# Fitting a nanobody to the phosphocarrier protein HPr

Our target was the bacterial phosphocarrier protein HPr: MSEISQTVKITYESGLHARASTEFVRLAQRFEAEIKVSRSDGIGVDGKSIIAVMTLGAQLGDEIVIETVGSDAAEALEALIQLVRLDFHGV

The starting nanobody was: QVQLQESGGGLVQPGGSLRLSCAASGFFVNSSLMYWVRQAPEKGLEWVSTIIPHRGIIYYKESVKGRFTVSRDNAKNTLYLQMNSLKPEDAAQYYCATMRLSETGQLLDYRGQGTQVTVSS

The predicted pose of the binder on its target:
């Protein structure tokens, strides 16, 4: 099983607030991979939990690390990175 | 070698329709994240739509939702953007693109040369 990670900077003006976190989790739940999200050197939270992702409190300019493990880990990471890069499709 | 070639642009009146094509080589559209972006004169790139094929996930920019439809023909390795009810604000150079992780974990972005969509009254 692949274990891969990527760091991405939050460029969305509102940061990782409720609507952005909801979109992140909705996408993450579409993959079989285990998904963890963290700030800097913080402990990773379950990327499929809306409450956990919201509690990260990531804001504009912050970096988050997305880690994926499983059979579709690469697809999941690509999709989630793109979602963050596109400011959560403006939600 | 990854290559993308857009076609199908043209001049259309408001309310009209166009179908854009994106012929891909060097990778398979059925297993890759792909997306459409557009650029109007003197503006930055604007995201339009994303498709994630293995999960049947398609996203649309809110202003095109209900009017644009992304689809693909895996046998021709081609991505499509069906654009209906076109408005003057849709006029732009349209690009198809893909993002892939390399074997070393680097993000690689590819896009074509684009195709022009012009909407005039």
């Amino acid at each position: 099983m692949s274990e891969i990670s990527q760091t991405v900077k939050i460029t969305y003006e509102s940061g990782l607030h409720a609507r952005a976190s909801t979109e992140f989790v909705r996408l993450a739940q579409r993959f079989e991979a285990e998904i963890k999200v963290s700030r800097s050197d913080g402990i990773g939270v379950d990327g499929k939990s809306i409450i956990a992702v919201m509690t990260l409190g990531a804001q504009l300019g912050d970096e988050i690390v997305i880690e994926t493990v499983g059979s579709d880990a690469a697809e999941a990471l690509e999709a989630l990175i793109q979602l963050v890069r596109l400011d959560f499709h403006g939600v | 070698q990854v290559q993308l070639q857009e076609s199908g642009g043209g001049l259309v009146q408001p309310g009209g329709s166009l179908r854009l094509s994106c012929a891909a080589s060097g990778f398979f559209v059925n297993s890759s994240l792909m997306y459409w972006v557009r650029q109007a004169p003197e503006k930055g790139l604007e995201w339009v739509s994303t498709i994630i094929p293995h999960r049947g996930i398609i996203y649309y920019k809110e202003s095109v939702k209900g009017r644009f439809t992304v689809s693909r023909d895996n046998a021709k390795n081609t991505l499509y953007l069906q654009m209906n009810s076109l408005k003057p604000e849709d006029a732009a150079q349209y690009y198809c693109a893909t993002m892939r992780l390399s074997e070393t974990g680097q993000l690689l972005d590819y896009r074509g040369q684009g195709t022009q969509v012009t909407v005039s009254s």

Let's begin with the site, a mostly helical face of HPr. There, hydrophobic L27, F31, A79, I81 and L86 lay among polar and charged residues such as R30, D72, E75, E78, Q82, R85 and H89. The nanobody met this surface with all three CDR loops and its framework residue W47. Numbering is sequential along each chain and follows no antibody scheme.

Every structure and binding effect described here came from prediction, not from measurement. Each candidate carried one edit to the best design so far and was compared with that design.

## 1. Y59H

We began in CDR2 with Y59H, which scored far below the starting design. The tyrosine had rested against HPr's L27 and H89, and with histidine the nanobody could not be placed reliably. The smaller, more polar ring may have been unable to span those two residues.

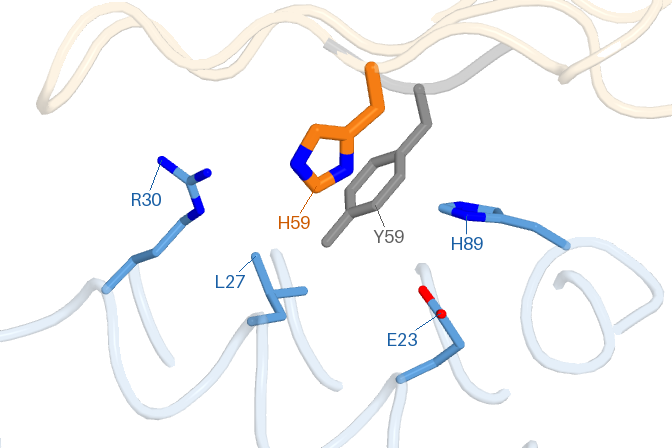
Y59H near HPr's L27 and H89, with the old side chain in gray, the new one in orange and target residues in blue. In every panel, a dashed line is a polar contact in that particular model; only those that persist from model to model count as bonds in the text.

## 2. H54R

With H54R, also in CDR2, computed binding went down sharply. The histidine had lain against the target's E75 and hydrogen-bonded to it. You might expect arginine to suit a glutamate, but this candidate gave no trustworthy pose, so contacts could not explain the result.

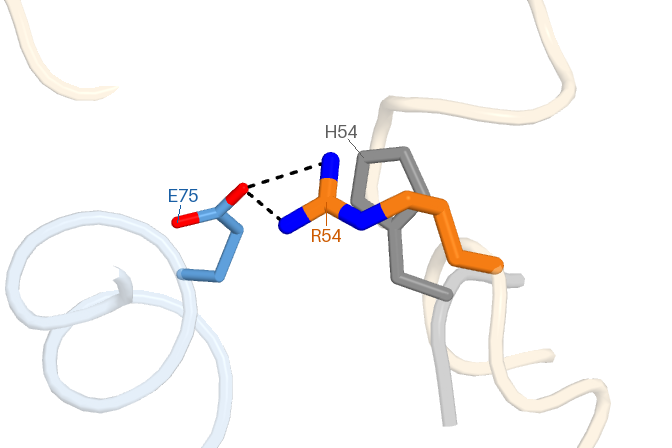
H54R beside HPr's E75.

## 3. M99Y

In CDR3, M99Y was predicted to destabilize the complex severely. The methionine had nestled among E78, I81 and Q82 on an HPr helix. No dependable arrangement emerged with tyrosine, perhaps because a rigid ring could not follow the surface as a flexible chain had.

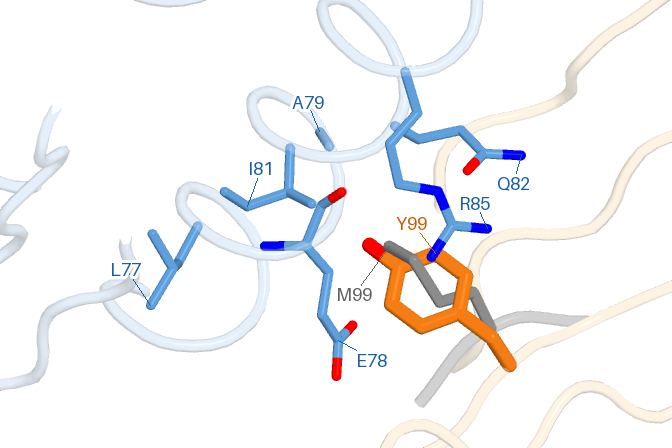
M99Y laid onto the earlier design's pose, near HPr's E78, I81 and Q82.

## 4. Y35K

Y35K, in CDR1, made the nanobody far less likely to bind, by the model. The tyrosine had leaned on the target's Q82, and lysine left the binding mode uncertain. Losing the broad ring could have been costly, as could bringing a positive charge near HPr's R85.

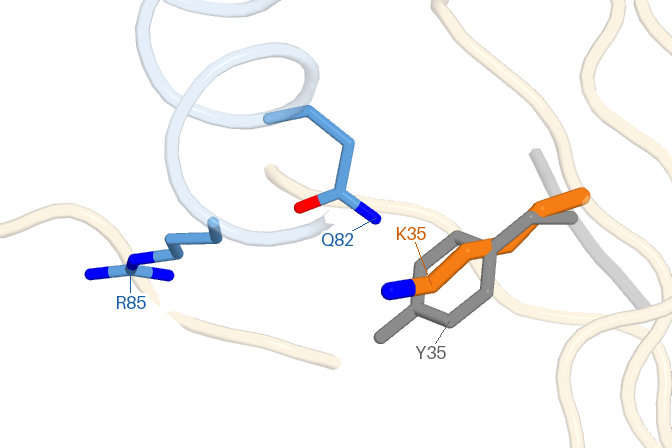
Y35K with HPr's Q82 and R85.

## 5. Y35N

At the same position, Y35N scored far below the starting design. Again, the contact with HPr's Q82 gave way to an unresolved pose. Asparagine is neutral, so charge alone could not account for both results, and the missing ring seemed the likelier common cause.

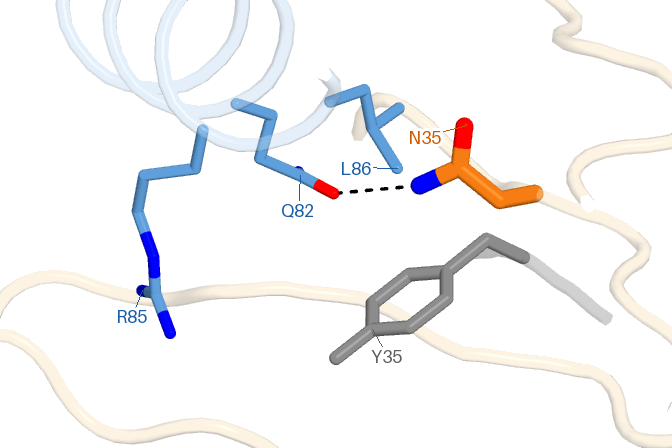
Y35N with HPr's Q82, R85 and L86.

## 6. L33F

Predicted affinity was much lower with L33F. This CDR1 leucine had sat against the target's A79 and Q82, whereas the phenylalanine candidate found no convincing placement. Both side chains are hydrophobic, which suggested that the ring was the wrong size or shape so close to the helix.

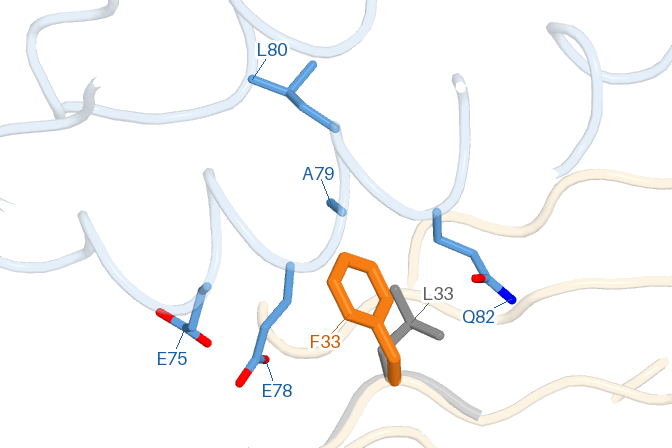
L33F overlaid on the earlier design's pose, near HPr's E78, A79 and Q82.

## 7. L101I

Back in CDR3, L101I was predicted to stabilize the complex, and it was carried forward. Leucine had touched HPr's A74, L77 and E78. Isoleucine traded A74 for Q6 and kept the rest, including a backbone hydrogen bond to E78. Elsewhere, the nanobody's L33 reached E78, while its L107 let go of Q6. Moving the branch closer to the backbone may have fitted the same hydrophobic bulk more snugly.

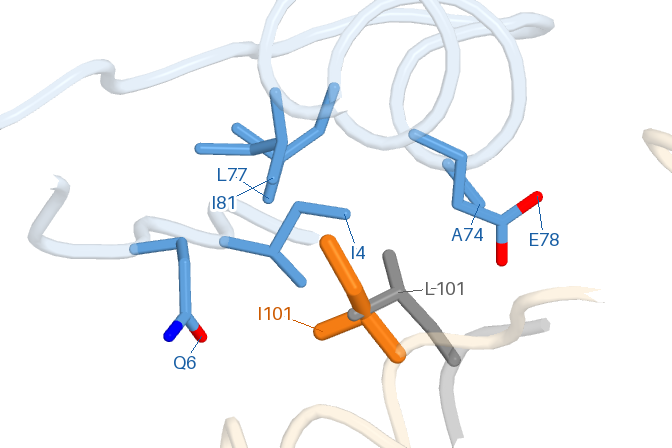
L101I among HPr's Q6, A74, L77 and E78.

## 8. L33I

The same exchange in CDR1, L33I, scored below the best design so far, which now carried I101. Isoleucine still met the target's E78 and A79 but no longer reached Q82. The nanobody also lost the M99 contact and the I101 backbone hydrogen bond with E78. A new hydrogen bond from its T50 to HPr's H89, and the return of its L107 to Q6, apparently did not compensate.

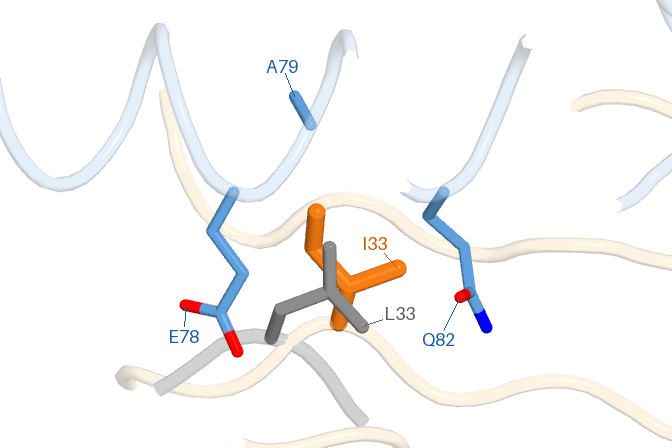
L33I against HPr's E78, A79 and Q82.

## 9. Y59R

Computed binding fell steeply with Y59R. Where tyrosine had bridged the target's L27 and H89, arginine yielded no reliable complex. Arginine has plenty of length, so reach alone was probably not enough at a patch that seemed to suit a large, neutral ring.

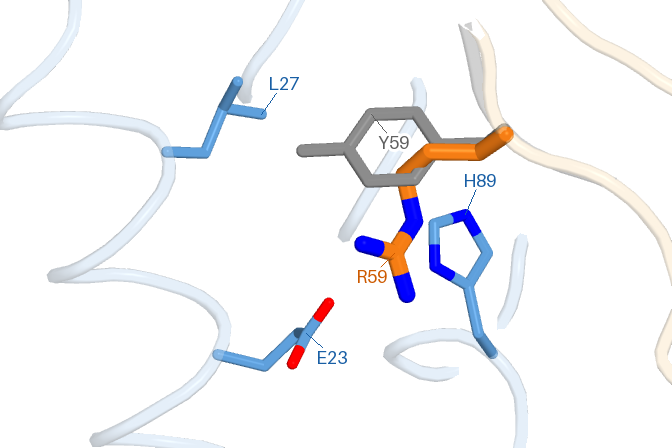
Y59R placed on the earlier design's pose, with HPr's E23, L27 and H89.

## 10. M99Q

M99Q left predicted affinity far lower. Methionine had covered HPr's E78, I81 and Q82, and the glutamine candidate could not be positioned with confidence. Glutamine is similar in length but ends in a polar amide. Taken with M99Y, this suggested a need for a side chain both slender and nonpolar.

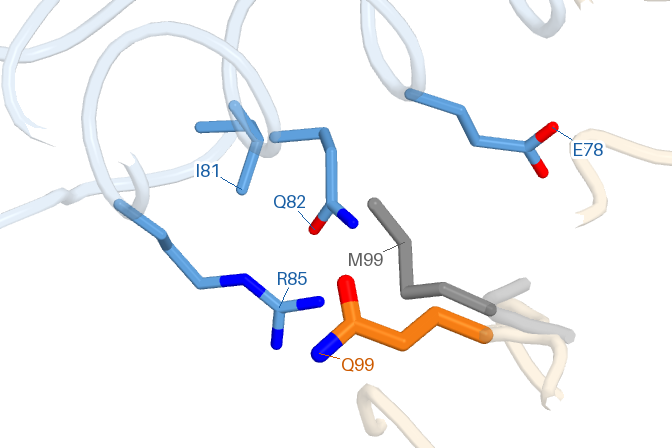
M99Q superimposed on the earlier design's pose, near HPr's E78, I81, Q82 and R85.

## 11. I52R

The CDR2 edit I52R was predicted to destabilize the complex greatly. Isoleucine had made a hydrophobic contact with the target's A79, and no credible pose remained with arginine. An alanine methyl offers a charge no partner, so a long, charged chain was plausibly a poor match.

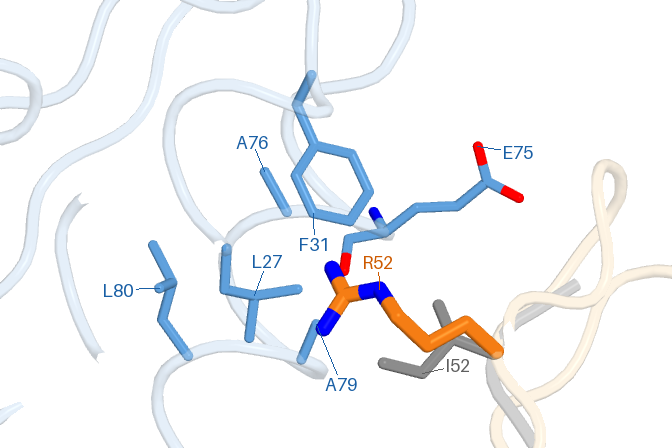
I52R laid onto the earlier design's pose, near HPr's L27, F31, E75 and A79.

## 12. R55Y

With R55Y, computed binding went up, and the edit joined L101I in the best design so far. This CDR2 arginine had formed a salt bridge with HPr's D72 at the start, but in the L101I design it only grazed R30 and E32. Tyrosine lay against the target's F31, hydrogen-bonded to D72 and made a backbone hydrogen bond to R30. A ring tipped with a hydroxyl probably suited a spot where aromatic and acidic residues met.

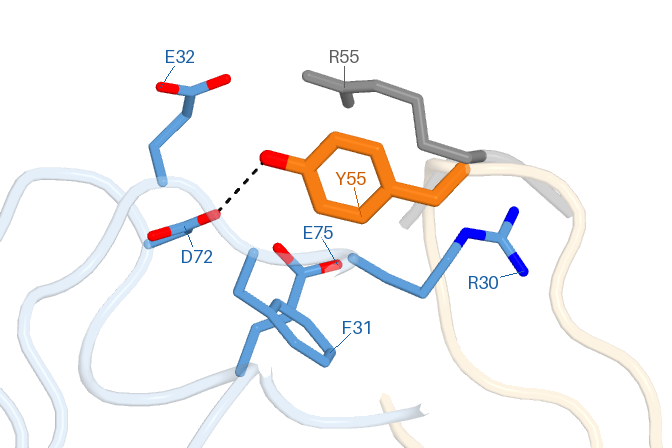
R55Y with HPr's R30, F31, E32 and D72.

## 13. I52L

I52L scored far below the L101I/R55Y design. Isoleucine had touched the target's A79, while its isomer left the docking unsettled. Contacts could not tell us why, but with size and hydrophobicity preserved, the position of the branch probably mattered.

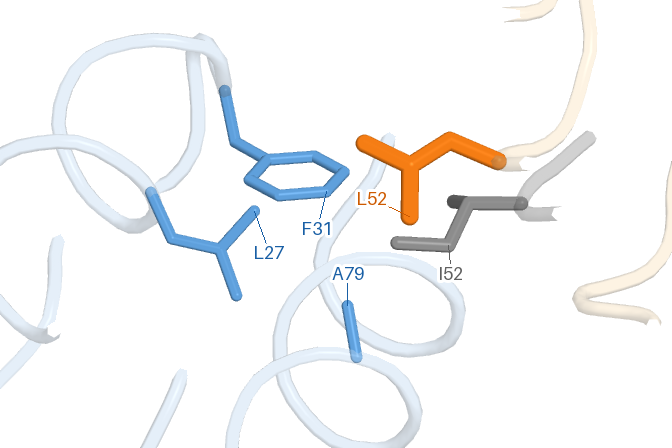
I52L near HPr's L27, F31 and A79.

## 14. Y59D

By the model, Y59D was much less likely to bind. Aspartate gave up HPr's L27 and H89 and found no lasting partner. The nanobody gained contacts through L33, Y35 and T50, but its I57 left L27, its M99 left R85, and its Y55 lost the backbone hydrogen bond to R30. As with histidine and arginine, losing tyrosine's broad face seemed the likely cost.

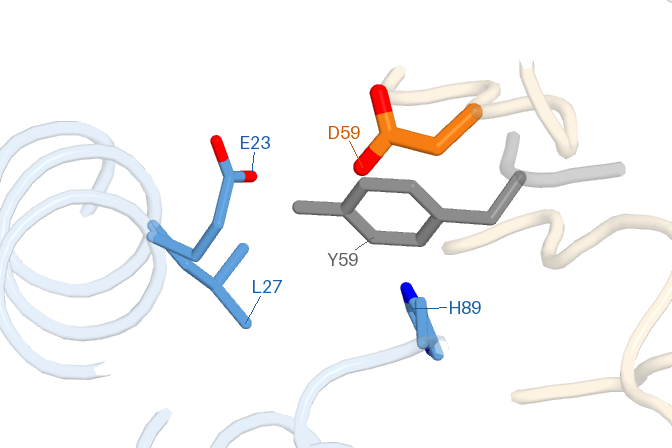
Y59D with HPr's E23, L27 and H89.

## 15. Q106Y

Q106Y, in CDR3, left computed binding about the same and was not kept. Glutamine had only brushed the target's Q6, and tyrosine made no consistent contact. Other contacts shifted both ways: the nanobody's I101 and G105 released Q6, while its T50 bonded to Q82 and its L107 met I81. Position 106 appeared to be peripheral.

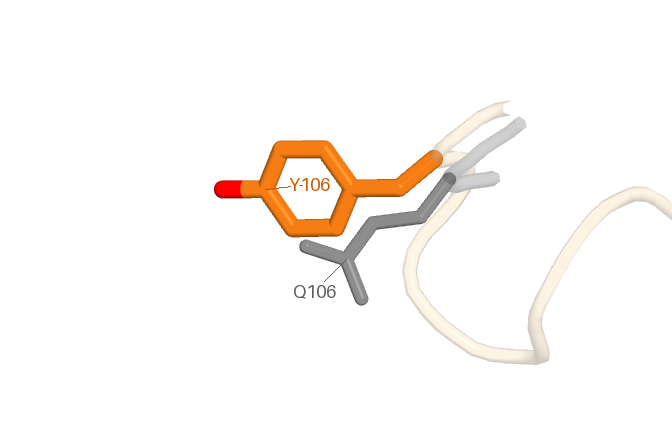
Q106Y, with no HPr residue close enough to be drawn.

## 16. Y35L

Predicted affinity was far lower for Y35L. Leucine still touched HPr's Q82, so that contact alone did not explain the outcome. Around it, the nanobody's L33 moved from E78 to A79, its M99 lost R85 and its I101 lost Q6, although its T50 and I52 gained partners. Tyrosine may have helped seat the interface in a way that leucine, lysine and asparagine could not.

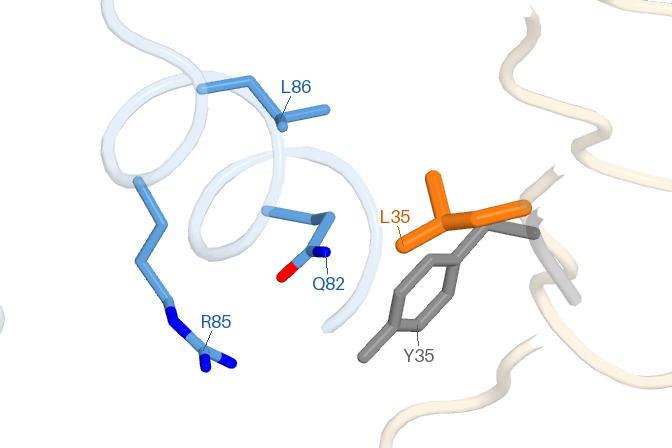
Y35L beside HPr's Q82, R85 and L86.

## 17. P53S

P53S scored about level with the best design so far, and proline stayed. This CDR2 residue had scarcely reached the target's E75, and serine had no steady partner. The nanobody's L33 and T50 gained contacts while its H54 stopped resting against E75, with little apparent net effect.

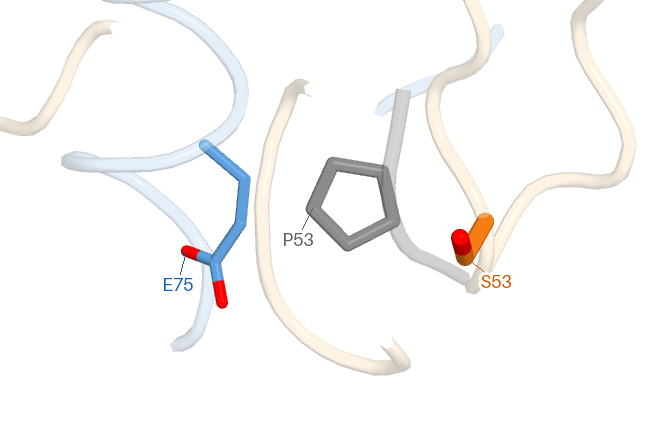
P53S near HPr's E75.

## 18. H54R

H54R, now made on the L101I/R55Y design, was predicted to stabilize the complex and was kept. Histidine had touched and hydrogen-bonded to HPr's E75. Arginine formed a salt bridge with E75 and lay against D72 as well, a natural match for an acidic patch.

Recall that this edit had scored far below the starting design. The two backgrounds differed only by L101I and R55Y. Perhaps replacing the neighboring R55 relieved repulsion between adjacent arginines, but no candidate separated that effect from the influence of I101.

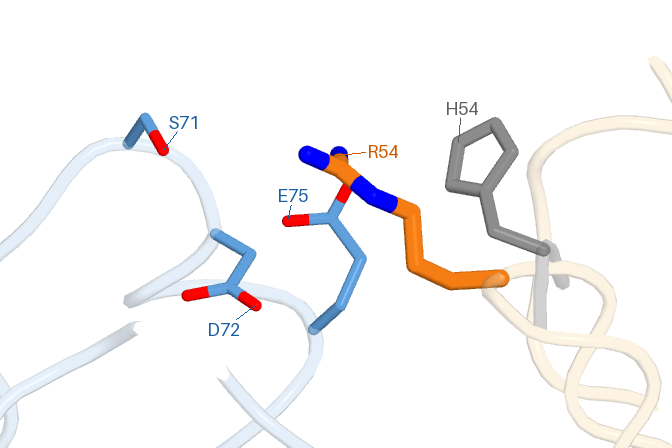
H54R with HPr's S71, D72 and E75.

## The resulting design

The best design overall carried H54R/R55Y/L101I and scored far above the start, with a confidently predicted interface.

Its sequence was: QVQLQESGGGLVQPGGSLRLSCAASGFFVNSSLMYWVRQAPEKGLEWVSTIIPRYGIIYYKESVKGRFTVSRDNAKNTLYLQMNSLKPEDAAQYYCATMRISETGQLLDYRGQGTQVTVSS

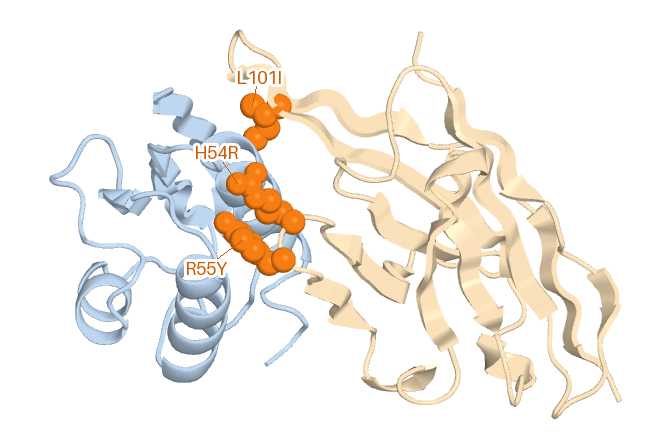
The whole final complex, with HPr in pale blue, the nanobody in pale orange and the side chains changed by H54R/R55Y/L101I as orange spheres.

## What HPr asked of a binder

So what did the predictions favor? At the center, they favored closely fitted hydrophobic and aromatic side chains. The nanobody's L33, Y35, I52 and M99 lined the HPr helix around E78, A79, I81 and Q82, while its Y59 spanned L27 and H89. Every replacement tried at these positions lowered predicted affinity. The nanobody's W47 and I57 added nonpolar contacts, its T50 a hydrogen bond to Q82 and its D109 a salt bridge to R85, though none of these was varied.

Around that center, the predictions favored isoleucine at 101 against HPr's Q6, L77, E78 and I81, and tyrosine at 55 beside F31 and D72. With those in place, they also favored arginine at 54, facing the target's D72 and E75. The edits tried at nanobody positions 53 and 106 made little difference.

Finally, the predictions argued against putting charged or small polar residues into the central contacts, adding rings at 33 or 99, and giving up the tyrosines at 35 or 59. They also argued against treating isomers as interchangeable: this surface was modelled to prefer leucine at 33, but isoleucine at 52 and 101.